Designing a nanobody against a DjlA co-chaperone domain

The starting design is a 115-residue nanobody that sits with its CDR2 loop against a largely hydrophobic patch on the target, a co-chaperone DjlA N-terminal domain-containing protein from Litorimonas cladophorae. All structures and binding outcomes here are computer predictions, not measurements.

Target sequence: MKNADTDNVMRAVAHILAVTVLLDRRQKDQEMIEFCHSVMTINQRLRPGVILPRKTILSWYEAEREKIAIALANDTDDTFKTQALEKIRDPELRRSVLASIFAICICDYEFQDEEAAFIKIALNIWKSGMPSLDEMTLIAG

Starting nanobody: EVQLVESGGGLVQAGESLRLSCAASGSVSHFAFQGWYRQPPGKQREGVAAIFRLGFKFYAESVKGRFAISKANAKNTVYLQMNSLRPEDTAVYYCKVLFGGDYYWGQGTQVTVSS

The two are predicted to dock like this:
């Protein structure tokens, strides 16, 4: 896979994880830390040896956050969320992204209903099995 | 703040079943996360099963199909049903919850599976 192709895949991943962060209206620092960690972790697995700096991820998020928030506010039929999820086709990547969605959702003491609904949409579209507990570094042990 | 008490451990033969319980103290009843962990003799603690507030469940690969996690919110209790037990399941089993931004652990219950 060429670097340009994997850049597009990483943008799709970051987009899905940003949706997850923005579904929680409480603007949590811990979710941003977990968001960046998840994007960096998936990048390392997809592109070993390619550096994706945390600052680059944060700059992208700040540039995109308002647009995503507006799209989510208008997403009454789940079309926006569904289209975002459909950009990921690889089954192994889908499982990694799902594990990251869960990690973001639980990094504080509350699990939001909107986040749970998003996970249910992902499970329906992706038809992936649940990640193993071992894949969930925040809760693995 | 949150105290957890595990129960249901013991000595069993390979192939038998056990059900572990973890009761949480106090008036708290809605955890974002509840899980079971185990520490085999001479090894590091490892995750076994987890359940999230809205019923999402996760398992370690080594226990999928044999163990089942569940909860009774009215009793503030999480359970681990362990079927088809093997000697390698021998460990101290711990309950873990996430509440108020912090993780809390129980004291542990011993499970010993003889061949």
């Amino acid at each position: 896979m060429k670097n340009a192709d994997t850049d597009n895949v990483m943008r799709a991943v970051a987009h899905i994880l940003a949706v997850t962060v923005l579904l929680d209206r409480r603007q949590k620092d811990q979710e941003m830390i977990e968001f960046c960690h998840s994007v960096m972790t998936i990048n390392q697995r997809l592109r070993p040896g390619v550096i994706l700096p945390r600052k680059t991820i944060l700059s992208w998020y700040e540039a995109e956050r308002e647009k995503i928030a507006i799209a989510l506010a208008n997403d009454t039929d789940d079309t926006f969320k569904t289209q975002a999820l459909e950009k990921i086709r690889d089954p192994e990547l889908r499982r990694s992204v799902l594990a990251s969605i869960f990690a973001i959702c639980i990094c504080d003491y509350e699990f939001q209903d909107e986040e749970a609904a998003f996970i249910k949409i992902a499970l329906n579209i992706w038809k992936s099995g649940m990640p193993s507990l071992d894949e969930m570094t925040l809760i693995a042990g | 703040e949150v105290q957890l008490v595990e129960s249901g451990g013991g000595l069993v033969q390979a192939g038998e079943s056990l059900r572990l319980s973890c009761a949480a103290s106090g008036s708290v009843s809605h955890f974002a996360f509840q899980g079971w962990y185990r520490q085999p003799p001479g090894k590091q603690r490892e995750g076994v099963a987890a359940i999230f507030r809205l019923g999402f469940k996760f398992y370690a690969e080594s226990v999928k199909g044999r163990f089942a996690i569940s909860k009774a919110n009215a009793k503030n209790t999480v359970y681990l049903q362990m079927n088809s037990l093997r000697p390698e399941d021998t460990a101290v089993y711990y309950c873990k919850v996430l509440f108020g931004g912090d993780y809390y652990w129980g004291q542990g219950t011993q499970v010993t599976v003889s061949s």

Numbering runs sequentially along each chain, without an antibody scheme. The binder's F52, F56 and F58 gather around target F102, while its R53 pairs with target D113. Framework residues Y37 and G47 hydrogen-bond to the target's backbone near the C-terminus. Each design is compared with its parent, the best design so far.

1. What does F56I do to a CDR2 position where the ring touches target F102, F111, A116, I119, K120, L123 and M130? It is predicted to weaken binding. No reliable pose emerges, but a smaller, branched side chain probably cannot cover so broad a surface.

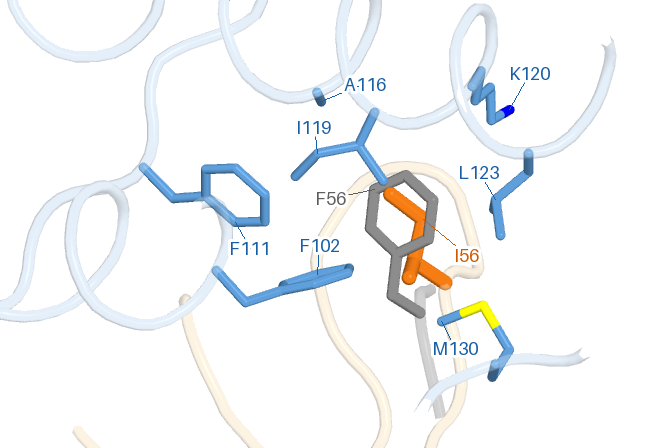
F56I beside target F102, F111, I119 and L123, with the old side chain gray, the new one orange and target residues blue. Here and below, any dashes link polar atoms that lie close in one sampled model; the text goes by what most predictions agree on, which may be fewer bonds.

2. How does F33P/G100V fare, given that CDR1's F33 rests on target I139 and CDR3's G100 grazes target Y109? The pair scores below the parent. Its placement is uncertain, and although either mutation could restrict its loop's shape, neither can be singled out.

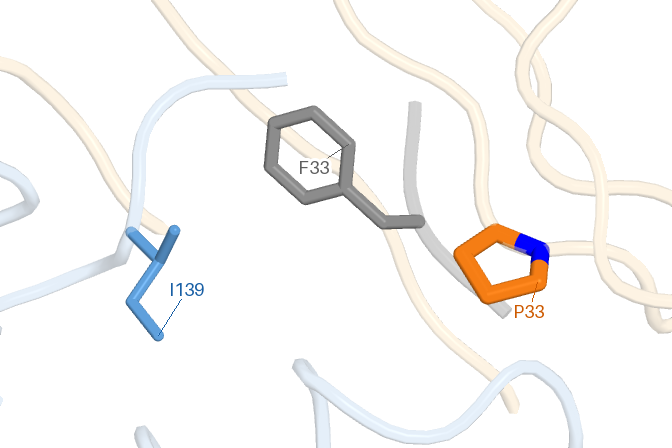
F33P with target I139.

3. What follows from R53L, when the arginine lies against target F111, hydrogen-bonds to its backbone and forms a salt bridge with target D113? The result is a large predicted loss. There is no dependable pose to inspect, but leucine can supply neither the charge nor the side-chain hydrogen bond, which likely explains it.

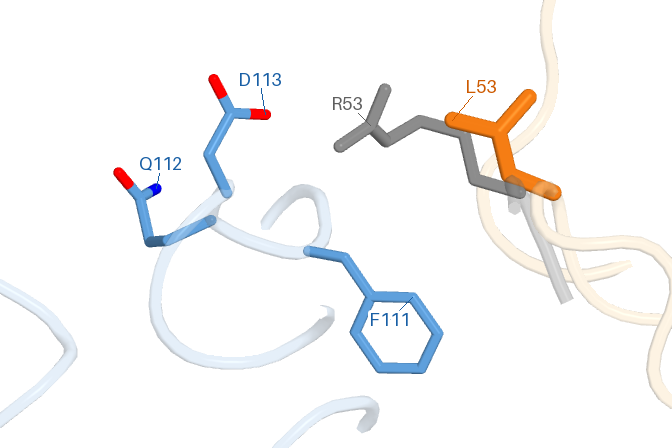
R53L with target F111, Q112 and D113.

4. Does Y103Q matter, at a CDR3 tyrosine that only brushes target L138 and I139? It is predicted to strengthen binding, and this design becomes the parent. The glutamine lightly touches target Y109 instead, a contact too slight to explain the gain.

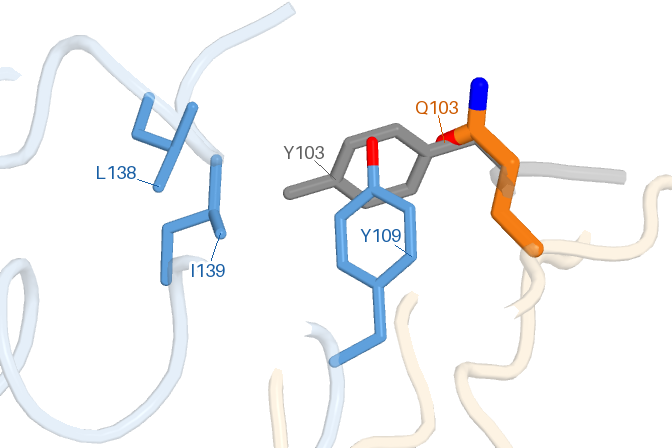
Y103Q with target Y109, L138 and I139.

5. What about F52I/F58Y? Binder F52 contacts target F102, I106, F111 and I139, while F58 contacts target F102, M130, P131, L133 and M136. The design scores far below the parent and has no trustworthy pose. The added hydroxyl may fit poorly at 58, though this pair alone cannot separate the two mutations.

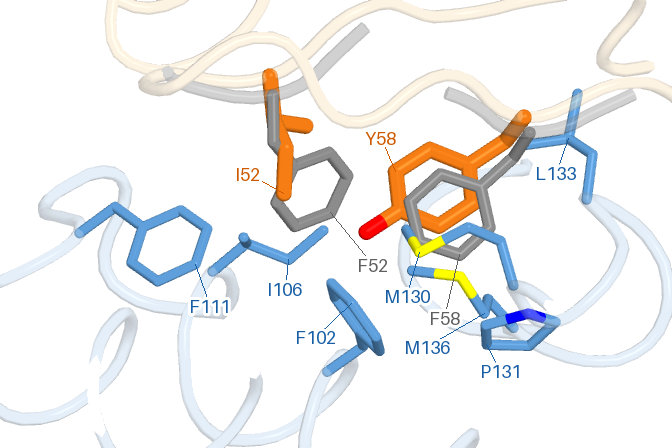
F52I/F58Y with target F102, I106, F111, P131 and L133.

6. How does the interface respond to F56H/L98R, which replaces the ring lying among target F102, F111 and I119 and a CDR3 leucine touching target I106 and Y109? The combination is expected to hurt binding. The nanobody docks differently, with H56 on target I106, while R98 forms a salt bridge with target E34, touches H37 and hydrogen-bonds to the A140 backbone. These contacts apparently fail to make up for two lost hydrophobic side chains.

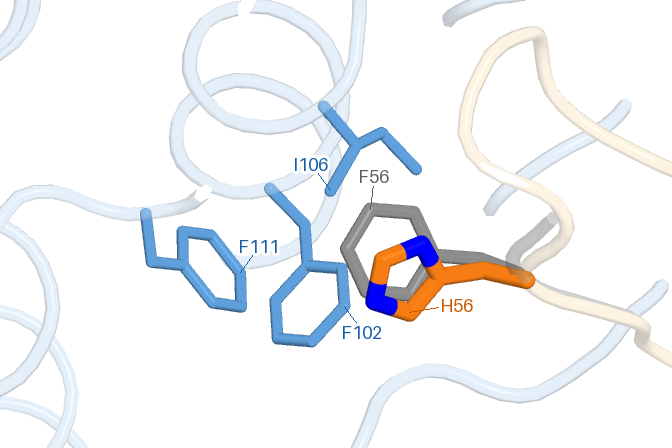
F56H with target F102, I106 and F111, the old binder laid onto the new pose.

7. What happens with F52T/L98D, where both original residues touch target I106, with F52 also reaching F102, F111 and I139, and L98 reaching Y109? Predicted binding is about the same, so the parent stays. T52 keeps only target F111, D98 keeps Y109, and R53 loses its salt bridge. New contacts may compensate, as binder A32, L54 and F58 pick up target Y109, F111 and I139 respectively.

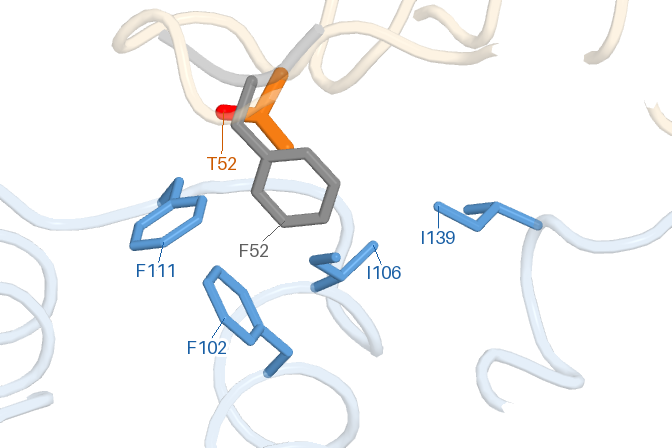
F52T with target F102, I106, F111 and I139.

8. Where does R53K/F56L land, altering both the partner of target D113 and the ring spanning target F102 to M130? It is predicted to diminish binding. K53 retains the salt bridge and the hydrogen bond to target F111, whereas L56 reaches only target F102 and I119. That points toward position 56, without isolating it.

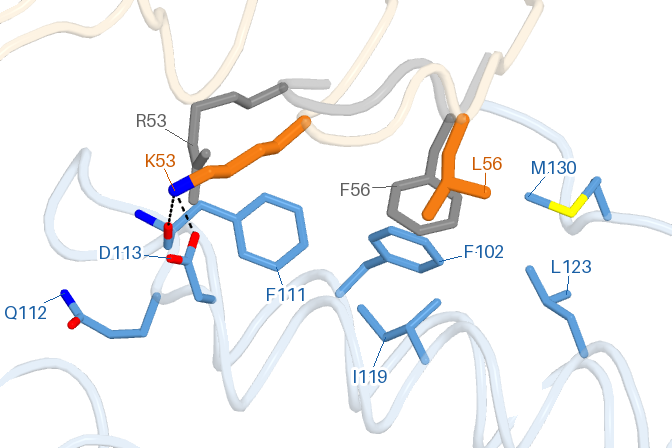
R53K/F56L with target F102, F111, D113 and I119.

9. What comes of F56I/G100R, which replaces the same ring along with a glycine skimming target Y109 and E110? It scores below the parent. I56 holds target F102, I119 and L123 but loses the rest, and R100 remains peripheral. Since F56I alone scored below the starting design, the missing ring is the likelier cause.

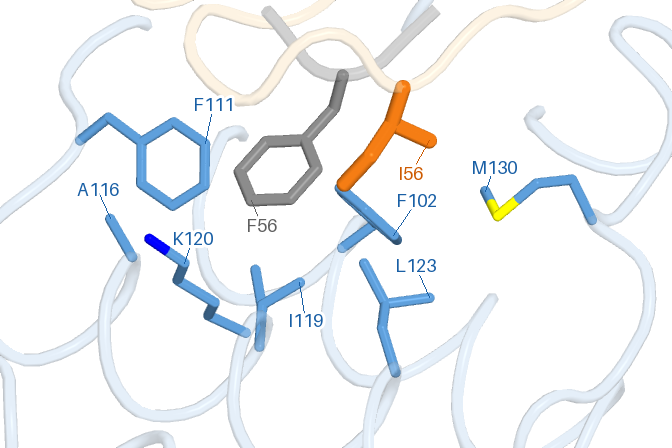
F56I with target F102, F111, I119, L123 and M130.

10. What is the effect of F52V, removing the ring that meets target F102, I106, F111 and I139? Predicted binding hardly changes. Valine still touches target I106 and F111, and binder A32 gains target Y109, although F56 loses target L123 and L98 loses I106. Position 52 seems to tolerate a smaller side chain.

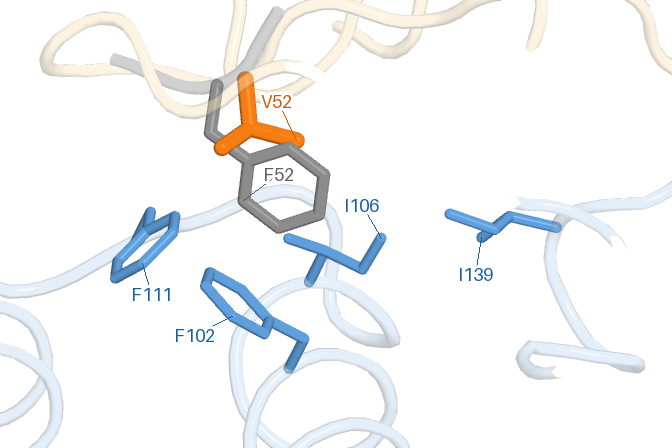
F52V with target F102, I106, F111 and I139.

11. How does L54R play out, at a CDR2 leucine in light contact with target D113, A116 and K120? It is predicted to weaken binding sharply. With no convincing pose, the cause is uncertain, but a long, positive side chain may be unwelcome so near target K120 and the binder's own R53.

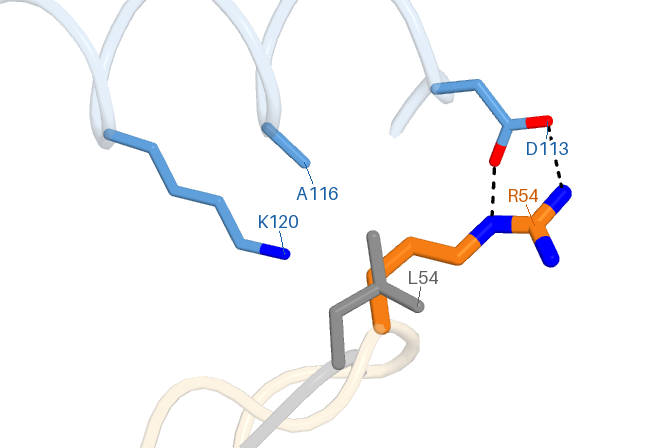
L54R with target D113, A116 and K120.

12. What does F56L do by itself, in place of the ring that reaches target F102, L123, M130 and their neighbors? It brings a predicted loss. Leucine keeps target F111, A116, I119 and K120 but misses F102, L123 and M130, while binder L54 gains a backbone hydrogen bond to target K120. Hydrophobicity without phenylalanine's reach appears insufficient.

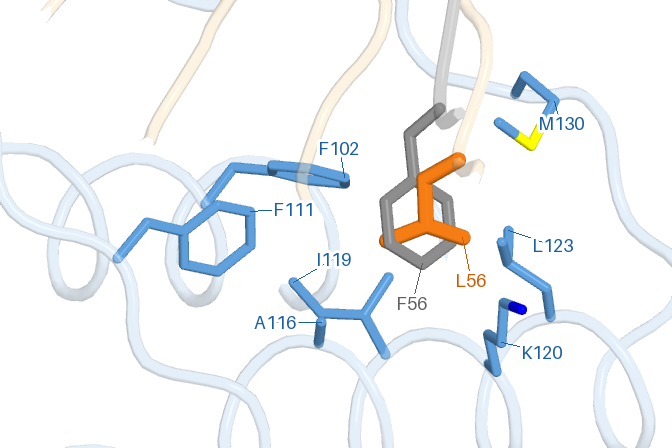
F56L with target F102, F111, I119, L123 and M130.

13. And F52I alone, where the phenylalanine meets target F102, I106, F111 and I139? It scores about level with the parent. Isoleucine keeps all but I139, while binder F56 loses target A116 and K120, and A32 trades target E110 for Y109. This suggests that design 5's large predicted loss came from F58Y, alone or in combination.

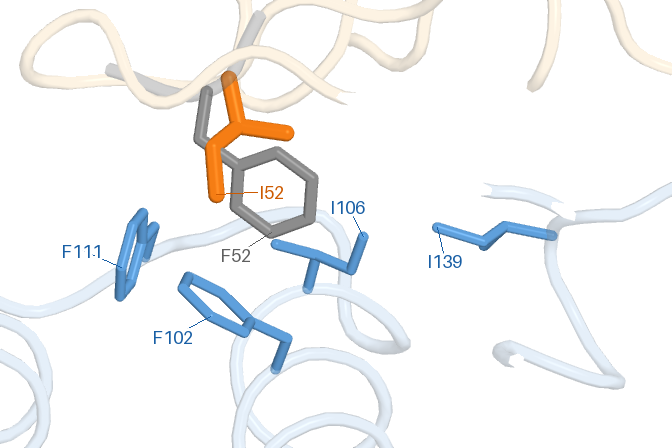
F52I with target F102, I106, F111 and I139.

14. What does A50I change, at a CDR2 alanine that only just reaches target L133? It is expected to hurt binding. Isoleucine presses against target L133 and I139, but binder L98 loses target I106. The added bulk may nudge the nanobody out of its best fit.

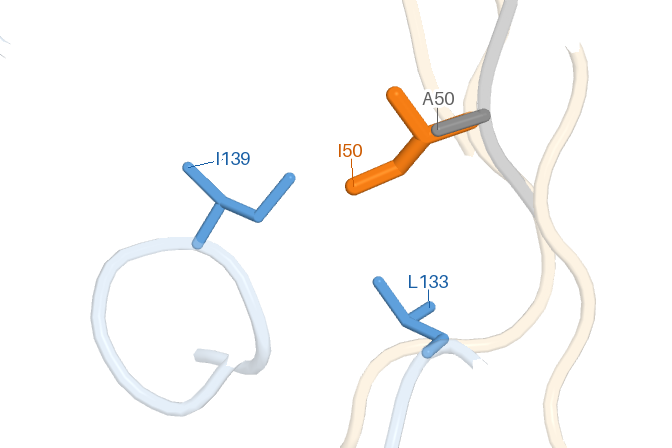
A50I with target L133 and I139.

15. What results from F58S, replacing the ring that lies against target F102, M130, P131, L133 and M136? It is predicted to boost binding and is carried forward alongside Y103Q. Serine gives up that packing and hydrogen-bonds to the backbone of target P131 and L133. A small polar residue probably suits this loop's exposed backbone, where tyrosine would hold its hydroxyl too far out.

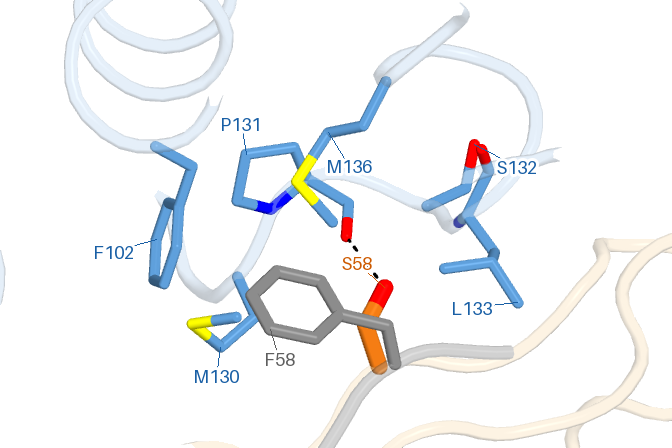
F58S with target F102, M130, P131, L133 and M136.

16. How does F33L/D102R compare, when binder F33 rests on target I106 and I139, and binder D102 grazes target Y109? The pair gives a predicted gain and becomes the parent. L33 only brushes target I106 and L133, and R102 stays marginal. The framework contacts shift: binder Y37 leaves target G141 and its hydrogen bond to I139 for L133, and G47 switches its hydrogen bond from target A140 to D134. This arrangement may fit better, despite bringing binder K64 near the like-charged target R95, but neither mutation can take the credit alone.

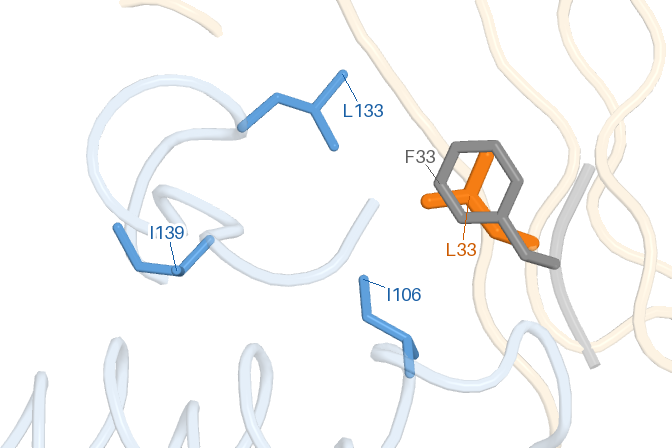
F33L with target I106, L133 and I139.

17. What does R53K do on its own, where arginine engages target F111 and D113? Predicted binding is essentially unchanged, and the parent stays. Lysine reproduces the packing, backbone hydrogen bond and salt bridge, suggesting that either positive side chain serves.

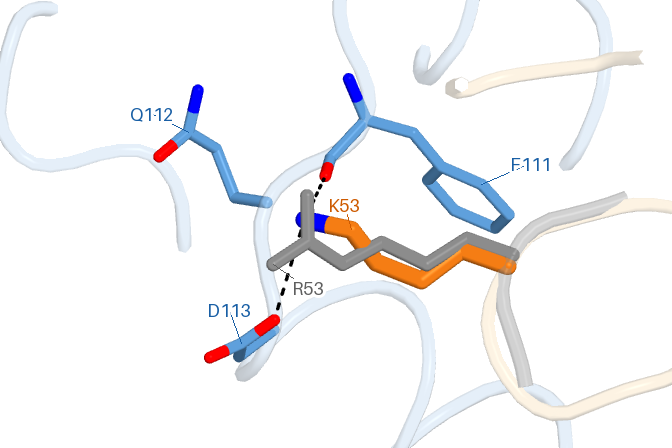
R53K with target F111, Q112 and D113.

The best design is number 16, carrying F33L/F58S/D102R/Y103Q. It scores far above the starting design, and its interface is predicted with confidence.

Final nanobody: EVQLVESGGGLVQAGESLRLSCAASGSVSHFALQGWYRQPPGKQREGVAAIFRLGFKSYAESVKGRFAISKANAKNTVYLQMNSLRPEDTAVYYCKVLFGGRQYWGQGTQVTVSS

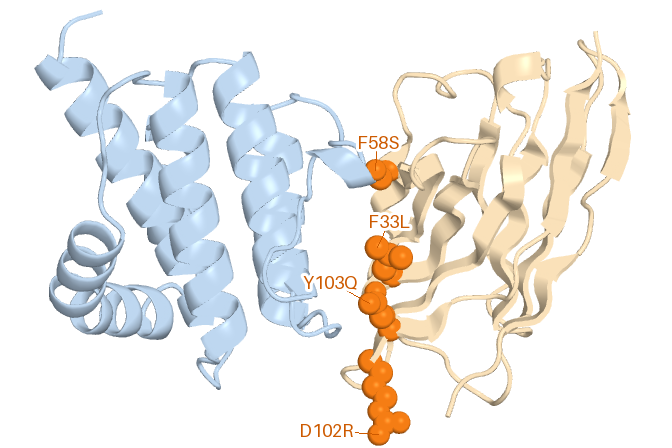
The final complex, with the target pale blue, the binder pale orange and side chains that differ from the start as orange spheres.

The predictions favor an interface carried by CDR2. Binder position 56 does best with phenylalanine, spread across target F102, F111 and the helix bearing A116, I119, K120 and L123. Position 53 favors arginine or lysine facing target F111 and D113, and position 58 favors a small hydrogen-bonding serine against the P131 and L133 backbone. Position 52 accepts phenylalanine, isoleucine or valine beside target I106 and F111. Around this core, the predictions favor Q103 near target Y109 and the L33/R102 pair, with leucine retained at 54 and alanine at 50. They argue against smaller side chains at 56, leucine at 53, arginine at 54, added bulk at 50 and probably tyrosine at 58.